The target is a Stage 0 sporulation protein A homolog from Peptococcaceae, possibly just one domain of it: MARIAIVEDFPAIRELYKYALEPMQAVIQDYPTGSEAIKQLPDFGPDLLILDHRLPDMTGNAIIEHLPQIQSIPIIVISGYLDPEILPRYESLGVSKILAKPIDLALLLEQVSQLLNSAAPS

The starting binder is a nanobody: QVQLVESGGGLVQAGGSLRLSCAASGSIDSIYAVGWYRQAPGKERELVAAIFVEGGFKYYADSVKGRFTISRDNAKNTVYLQMNSLKPEDTAVYYCAARLSGGDDHYWGQGTQVTVSS

Backbone model:
Amino acid sequence: MARIAIVEDFPAIRELYKYALEPMQAVIQDYPTGSEAIKQLPDFGPDLLILDHRLPDMTGNAIIEHLPQIQSIPIIVISGYLDPEILPRYESLGVSKILAKPIDLALLLEQVSQLLNSAAPS
Amino acid sequence: QVQLVESGGGLVQAGGSLRLSCAASGSIDSIYAVGWYRQAPGKERELVAAIFVEGGFKYYADSVKGRFTISRDNAKNTVYLQMNSLKPEDTAVYYCAARLSGGDDHYWGQGTQVTVSS
């Protein structure tokens, strides 16, 4: 059973993501801030991370930089604003996909499924 | 400056219906996601319905499934909550919260009172 982590500060969007991902039948844990995610992601042990670029307390790249072991799993970054310097930084951090807002939740489900199916067991 | 304006609240007898509206103004950006929340006296605010405008994904809390319907009008940048078969326990202040496509912030409306009498 796949384990999916979601870092997103808007509660309505967190519930919509979980609803859209119901076909995965995954264990889903969500976090409203970067600080909460950094604190709890190691214990959760996700197989895939969905990560908003802008959070109330930090940007999404800071989470990956604080937890370098997370680079071993697929990471999808979602953003409404992309600074040109940010795209190369996420690429160097090994992020699997960057999706621009507004996103299509059917596409998100497809990307999650594809990335989890292609991930090799460690 | 973005404003969300709720309308459509009021007093209604049990079994009745109300339609709430949430309209965004002060920005050219489209509504991206909307949550309808309610807060009864002495209770915490709870999410009752949500819509992701792209693709039309919808969420309903168990307490309102089959009675409430969330919908949108893209031309008016407005989201609606149709509330049918209302019960006294639906009495609350109802708030909309929205995120617009041109940013990462979300906004709250001022709230509209819904009162369901027995």
């Amino acid at each position: 059973m796949a384990r999916i982590a979601i870092v997103e500060d808007f509660p309505a969007i967190r519930e919509l993501y979980k609803y859209a991902l119901e076909p995965m039948q995954a264990v889903i844990q969500d976090y409203p801030t970067g600080s909460e995610a950094i604190k709890q992601l190691p214990d959760f042990g996700p197989d895939l991370l969905i990560l908003d670029h802008r959070l109330p307390d930090m940007t999404g790249n800071a989470i990956i930089e604080h937890l370098p072991q997370i680079q071993s799993i697929p990471i999808i970054v979602i953003s409404g604003y992309l600074d040109p310097e940010i795209l190369p930084r996420y690429e160097s951090l090994g992020v699997s996909k960057i999706l621009a807002k507004p996103i299509d939740l059917a596409l998100l489900l497809e990307q999650v499924s594809q990335l989890l199916n292609s991930a090799a067991p460690s | 400056q973005v404003q969300l304006v709720e309308s459509g609240g009021g007093l209604v007898q049990a079994g009745g219906s109300l339609r709430l509206s949430c309209a965004a103004s002060g920005s050219i950006d489209s509504i991206y996601a909307v949550g309808w929340y309610r807060q009864a006296p002495g209770k915490e605010r709870e999410l009752v319905a949500a819509i992701f405008v792209e693709g039309g994904f919808k969420y309903y809390a168990d307490s309102v499934k089959g009675r409430f319907t969330i919908s949108r009008d893209n031309a008016k940048n407005t989201v609606y909550l149709q509330m049918n078969s209302l019960k006294p326990e639906d009495t609350a202040v109802y708030y909309c919260a929205a995120r617009l496509s041109g940013g990462d912030d979300h906004y709250w409306g001022q709230g509209t009172q819904v009162t369901v009498s027995s």

Residues are numbered sequentially along each chain, with no antibody numbering scheme. All structures here are computed, and every verdict on binding comes from a prediction of the interface, never from a measurement.

The site has a helical part, made of target P11, A12, I13, E15, L16, Y19 and L105. Beside it lie the target's strand residue S79 and loop residues F10, R54, G80, Y81, K101 and P102. At the start, the binder's CDR2 covers the helices with F52, F57 and Y59, while Y32 in CDR1 rests on target K101 and P102. CDR3 supplies salt bridges through binder R99 and D104. Each variant is compared with the best so far, which we call the working design.

## Variant 1: I51P

I51P, in CDR2, is predicted to impair binding. The isoleucine only brushes target L16, yet with proline the complex can no longer be modelled with confidence. Proline restricts the backbone and lacks an amide hydrogen, so it may distort the support for neighbouring binder F52.

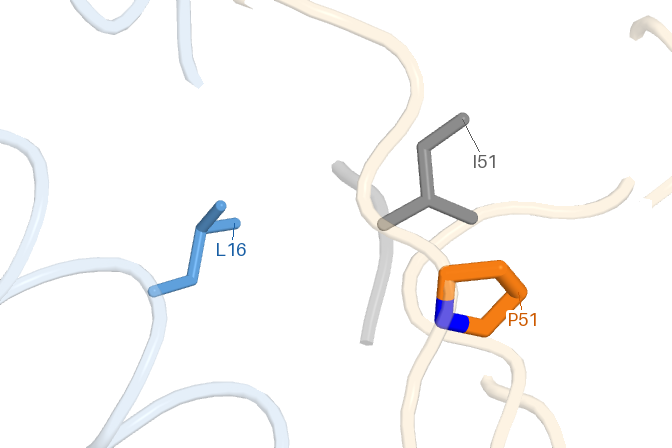
I51P near target L16, with the old side chain in gray, the new one in orange and the target in blue. Dashes in these pictures mark polar contacts in a single prediction; only those that persist from model to model count as bonds in the text.

## Variant 2: K58R

With K58R, also in CDR2, the prediction stays about level. Both positively charged side chains only graze target L16 and Y19, and binder F52 loses its contact with target Y17 at no evident cost. We keep the lysine.

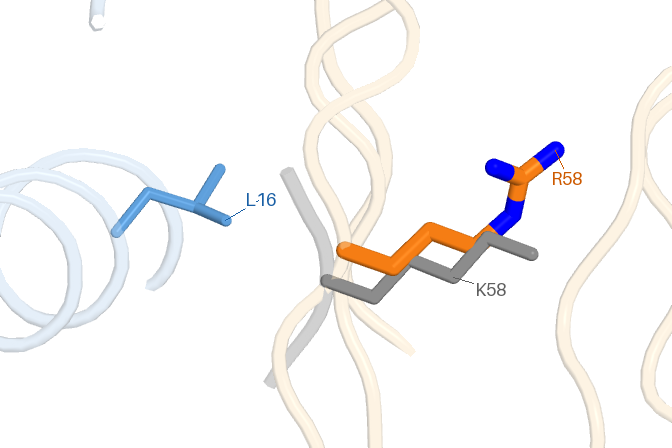
K58R beside target L16.

## Variant 3: E54Y

E54Y leaves predicted binding essentially unchanged. This CDR2 glutamate skims target I103, whereas the tyrosine lies against target P102. Aromatic rings often pair well with proline, but an added contact need not bring a gain, and the swap is left behind.

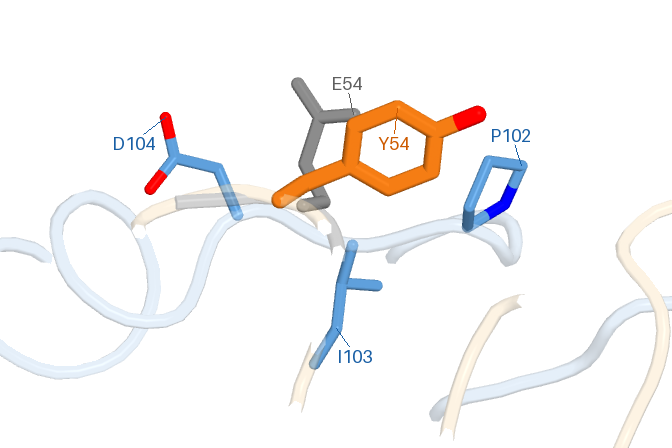
E54Y with target P102, I103 and D104.

## Variant 4: Y59W

Y59W comes out ahead in the prediction. Before and after, this CDR2 residue leans on target E15. With the partner unchanged, a plausible explanation is that the broader indole ring covers more of the helix surface, including the glutamate's nonpolar stem. W59 enters the working design.

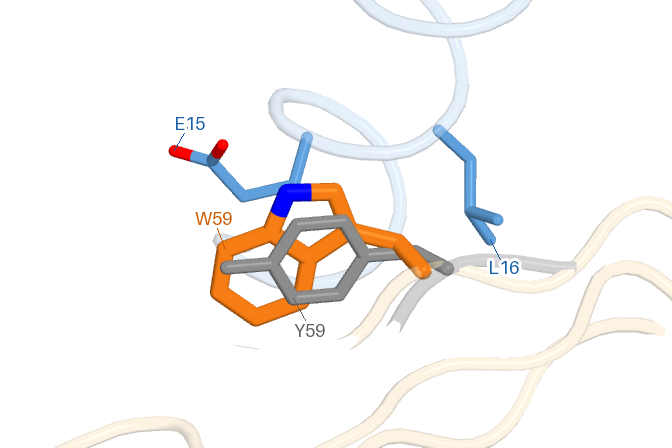
Y59W with target E15 and L16.

## Variant 5: S101P

In CDR3, S101P comes out behind in the prediction. The serine lightly touches target K101 and P102, while the proline has no lasting partner. Binder D104 also loses a hydrogen bond to the backbone of target G80, suggesting an effect that spreads along the loop. The serine stays.

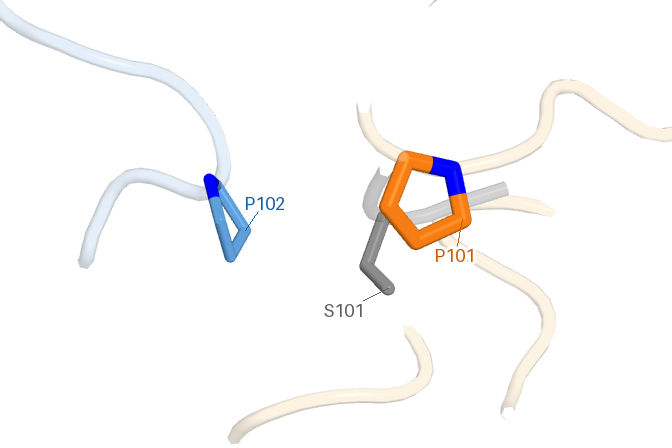
S101P next to target P102.

## Variant 6: G55V+G103S

Together, G55V+G103S are predicted to improve binding. In CDR2, V55 just reaches target L16 and L105, where glycine had no regular partner. In CDR3, position 103 trades a faint contact with target K101 for a hydrogen bond between its own backbone and that of target G80.

The binder also shifts. Its L47 gains target F10 and P11, and its F52 gains target A12. Binder Y32 and A33 leave target I13, and binder Y37 gives up its hydrogen bond to the backbone of target A12. We cannot credit either swap alone, and both are carried forward.

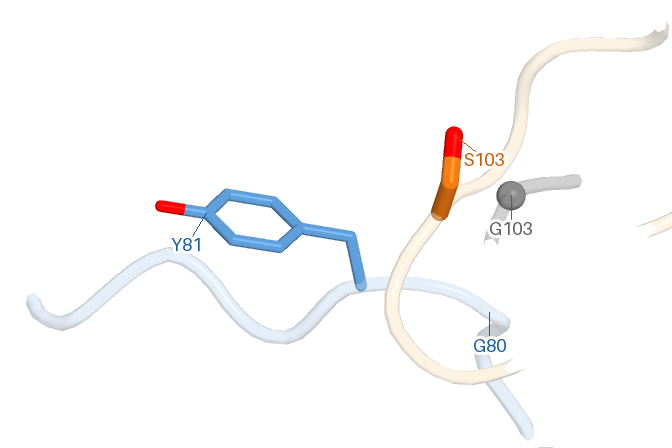
G103S, one of the two swaps, with target G80 and Y81.

## Variant 7: D104W

The prediction puts D104W far behind. This CDR3 aspartate sits against target R54, forms a salt bridge with it and hydrogen-bonds to the backbone of target G80. Tryptophan lies across target H53, R54, G80 and Y81 but makes neither polar interaction. Binder S103 loses its bond to target G80 too, and binder Y32 and L47 part from target K101 and P11, respectively. Bulk appears to be a poor substitute for a well-placed negative charge.

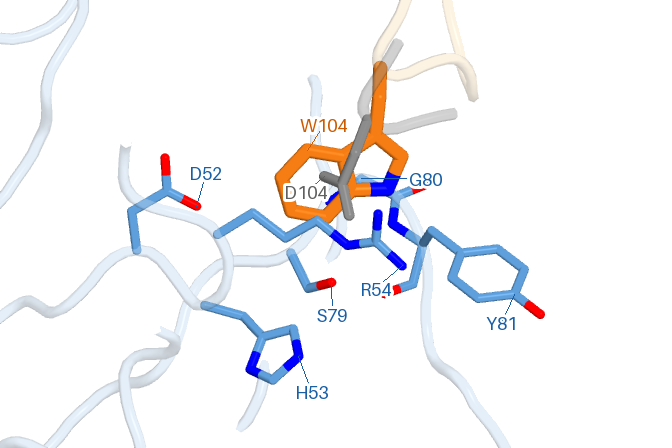
D104W among target D52, H53, R54, S79, G80 and Y81.

## Variant 8: W59L

W59L is predicted to impair binding severely. In the working design, the tryptophan now spans target P11, A12 and E15. With leucine, no reliable binding arrangement emerges. Taken with the tyrosine result, this suggests that the patch needs a broad, flat ring, and that being hydrophobic is not enough.

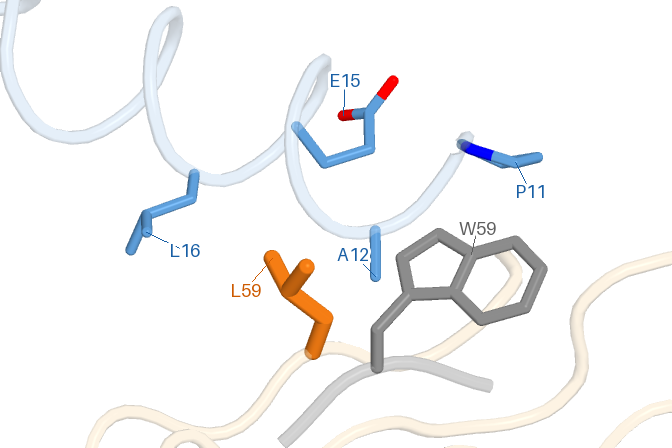
W59L with target P11, A12, E15 and L16.

## Variant 9: G102Y

Predicted binding falls with G102Y. The backbone of this CDR3 glycine hydrogen-bonds to that of target G80, whereas tyrosine only glances off target G80 and Y81. Salt bridges appear from binder R99 to target E8 and from binder D104 to target K101, without making up the difference. The loop may need glycine's small size or flexibility here.

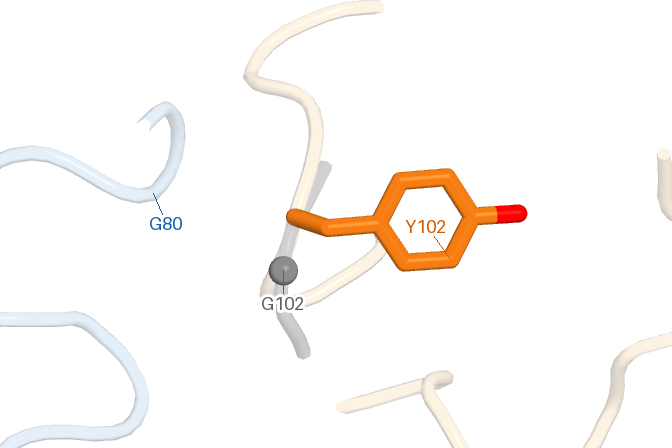
G102Y beside target G80.

## Variant 10: S103R

One residue along, S103R makes little difference to the prediction. The serine's backbone hydrogen bond with target G80 fades to a light touch, and binder Y32 loses target K101. That bond therefore seems dispensable, a caution against using it to explain the gain from G55V+G103S. We retain S103.

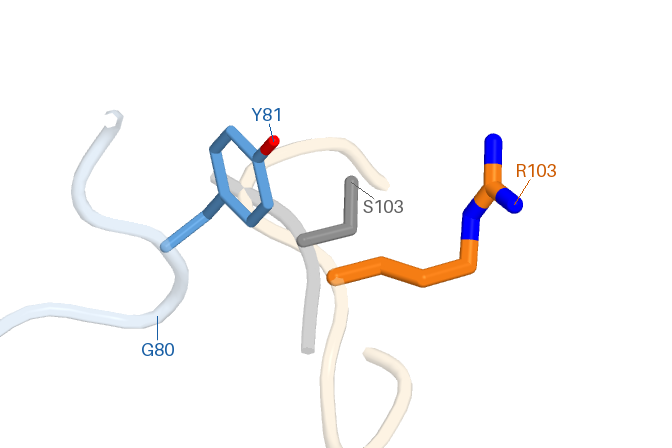
S103R with target G80 and Y81.

## Variant 11: I28T

I28T, in CDR1, comes out ahead in the prediction. Neither isoleucine nor the more polar threonine holds a contact with the target. Elsewhere, binder Y32 loses target K101 and binder G102 loses its backbone bond to target G80. The contacts do not explain the gain, but T28 joins the working design.

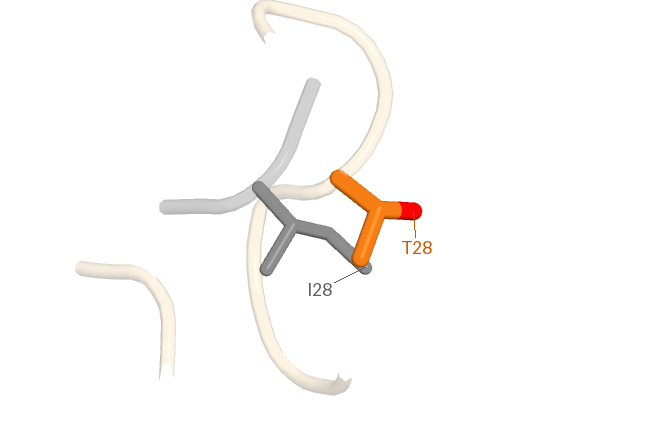
I28T, with no target residue close enough to be drawn.

## Variant 12: S101P

Made on the updated working design, S101P is predicted to impair binding sharply. Serine and proline both rest against target P102 this time, so the contacts offer no explanation. The cost may lie in the backbone shape that proline forces on CDR3.

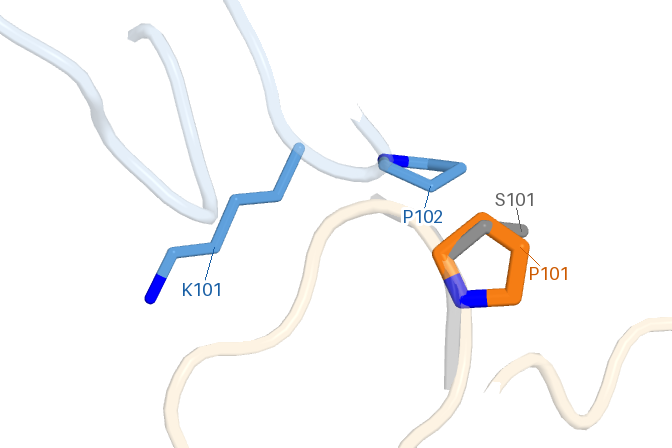
S101P with target K101 and P102.

## Variant 13: F57I

Back in CDR2, F57I lands far behind in the prediction. The phenylalanine lies over target E15, L16 and Y19, and with isoleucine the model finds no dependable placement for the binder. A branched aliphatic side chain probably cannot reproduce the ring's fit along this helix.

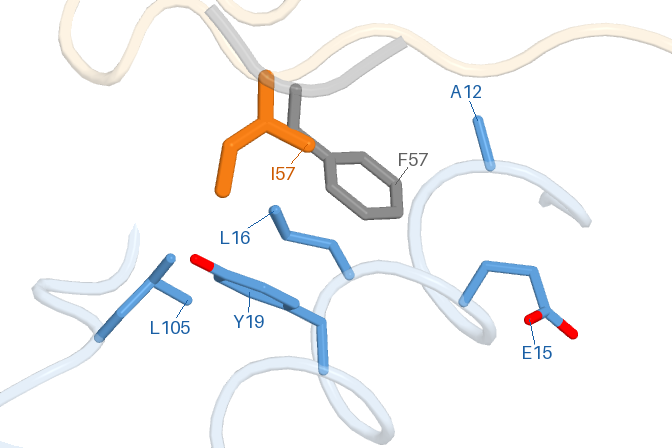
F57I with target A12, E15, L16, Y19 and L105.

## Variant 14: F57A

F57A is also predicted to impair binding, though less drastically. In place of the ring's packing on target E15, L16 and Y19, alanine makes only marginal contact with target L16 and L105, and the binder moves. Its Y32 hydrogen-bonds to the backbone of target I103, its A33 meets target I13 and its Y37 meets target P11. Meanwhile, binder F52 loses target A12, and binder W59 loses target P11 and A12.

Since alanine fares better than isoleucine, lost volume cannot be the whole story. The small residue may permit a second arrangement that the branched one obstructs. We keep F57.

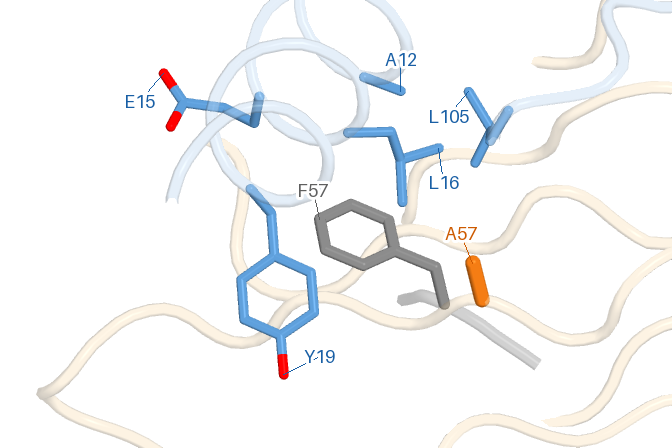
F57A with target A12, E15, L16, Y19 and L105.

## Variant 15: G102R

G102R brings a large drop in predicted binding. The glycine now just skirts target G80, Y81 and K101, and arginine does no more than graze the first two. Binder D104, however, loses its salt bridge with target R54. A long side chain here may push CDR3 out of register.

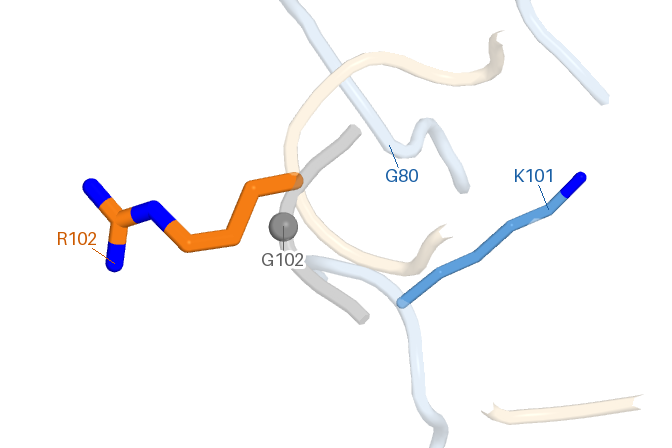
G102R with target G80 and K101.

## Variant 16: A33V

A33V, in CDR1, is predicted to improve binding. The alanine has no consistent partner in the working design, while valine just reaches target F10. A little extra nonpolar bulk may fill space beside that ring, though so light a contact makes the explanation tentative. V33 is carried forward.

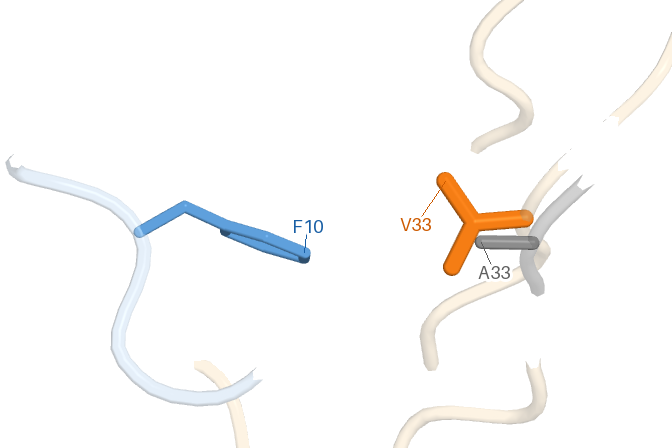
A33V next to target F10.

## Variant 17: S101P

With V33 in place, S101P again comes out far behind in the prediction. The serine sits against target P102, whereas proline only brushes target K101. The contact changes differ in each background while the direction of the result holds, which points to backbone restriction as the likely common cause.

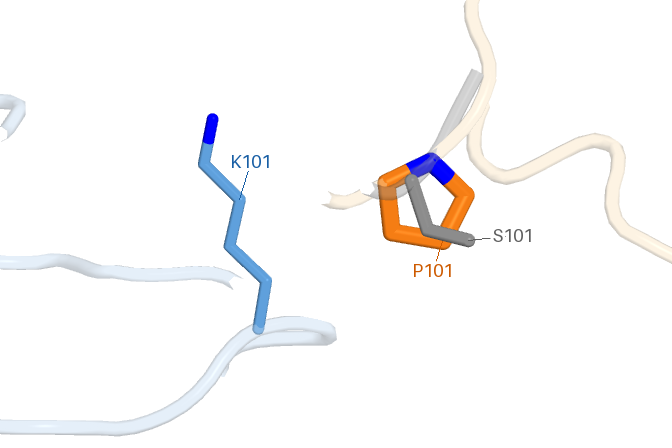
S101P near target K101, with the old binder laid onto the new pose.

## Variant 18: G102D

G102D is predicted to impair binding heavily. Of glycine's light contacts with target G80, Y81 and K101, aspartate keeps only G80. Binder Y32 gains target I13, and binder R99 gains salt bridges to target E8 and D9, but the bridge from binder D104 to target R54 breaks. Aromatic, positive and negative replacements all lose ground, so the likely requirement is glycine's compactness or backbone freedom.

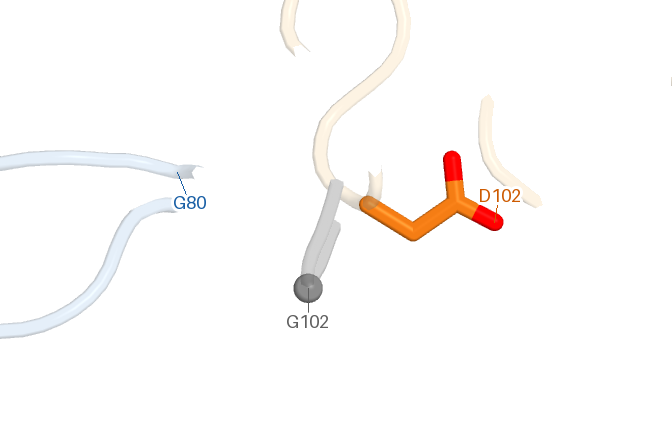
G102D beside target G80.

## Variant 19: D29S

For D29S, the prediction is about even. Neither residue at this CDR1 position stays in touch with the target, which fits the small effect of removing the charge. The working design keeps D29.

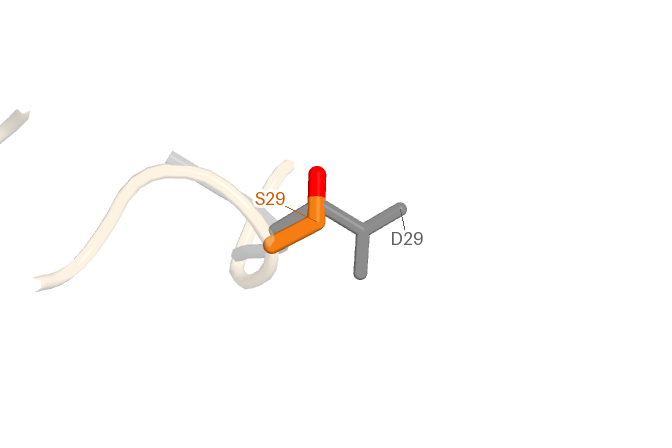
D29S, with no target residue near enough to be drawn.

## What the target wants

The best design overall carries I28T+A33V+G55V+Y59W+G103S. It comes out far ahead of the start in the prediction, with a confidently modelled interface.

Its sequence is: QVQLVESGGGLVQAGGSLRLSCAASGSTDSIYVVGWYRQAPGKERELVAAIFVEVGFKWYADSVKGRFTISRDNAKNTVYLQMNSLKPEDTAVYYCAARLSGSDDHYWGQGTQVTVSS

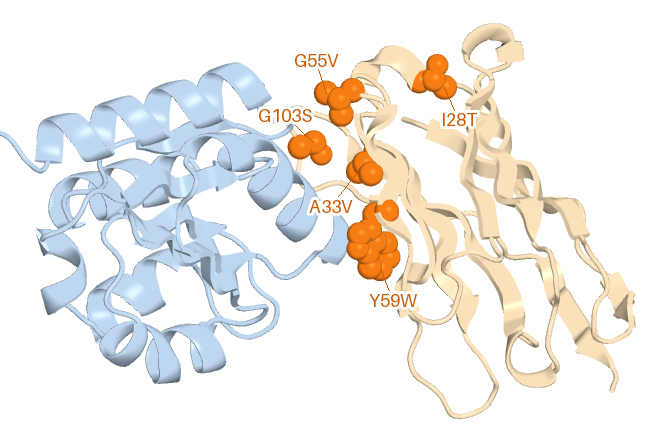
The whole final complex, with the target in pale blue, the binder in pale orange and side chains that differ from the start as orange spheres.

Over the helical part of the site, the predictions favor aromatic rings from CDR2. Binder W59 covers target P11, A12 and E15, and binder F57 covers target E15, L16 and Y19. Binder F52, itself never swapped, lies on target A12, I13 and L16. Nearby, target F10 is met by binder L47 and R99 and lightly by the favored V33, while target P102 is met by binder Y32 and S101.

At the target's loops, the predictions favor an acidic residue at binder position 104, where aspartate pairs with target R54 and hydrogen-bonds to the backbone of target Y81. They also favor keeping serine at binder position 101 and glycine at 102. Binder positions 29, 54, 58 and 103 tolerate the swaps tried. T28 helps for reasons the contacts do not reveal, and V55 and S103 are supported only as a pair.

The predictions argue against proline at binder positions 51 and 101, aliphatic replacements for the rings at 57 and 59, added side chains at 102, and trading the charge at 104 for bulk. On this target, they favor broad rings against the helices and a CDR3 free to bring its aspartate to target R54.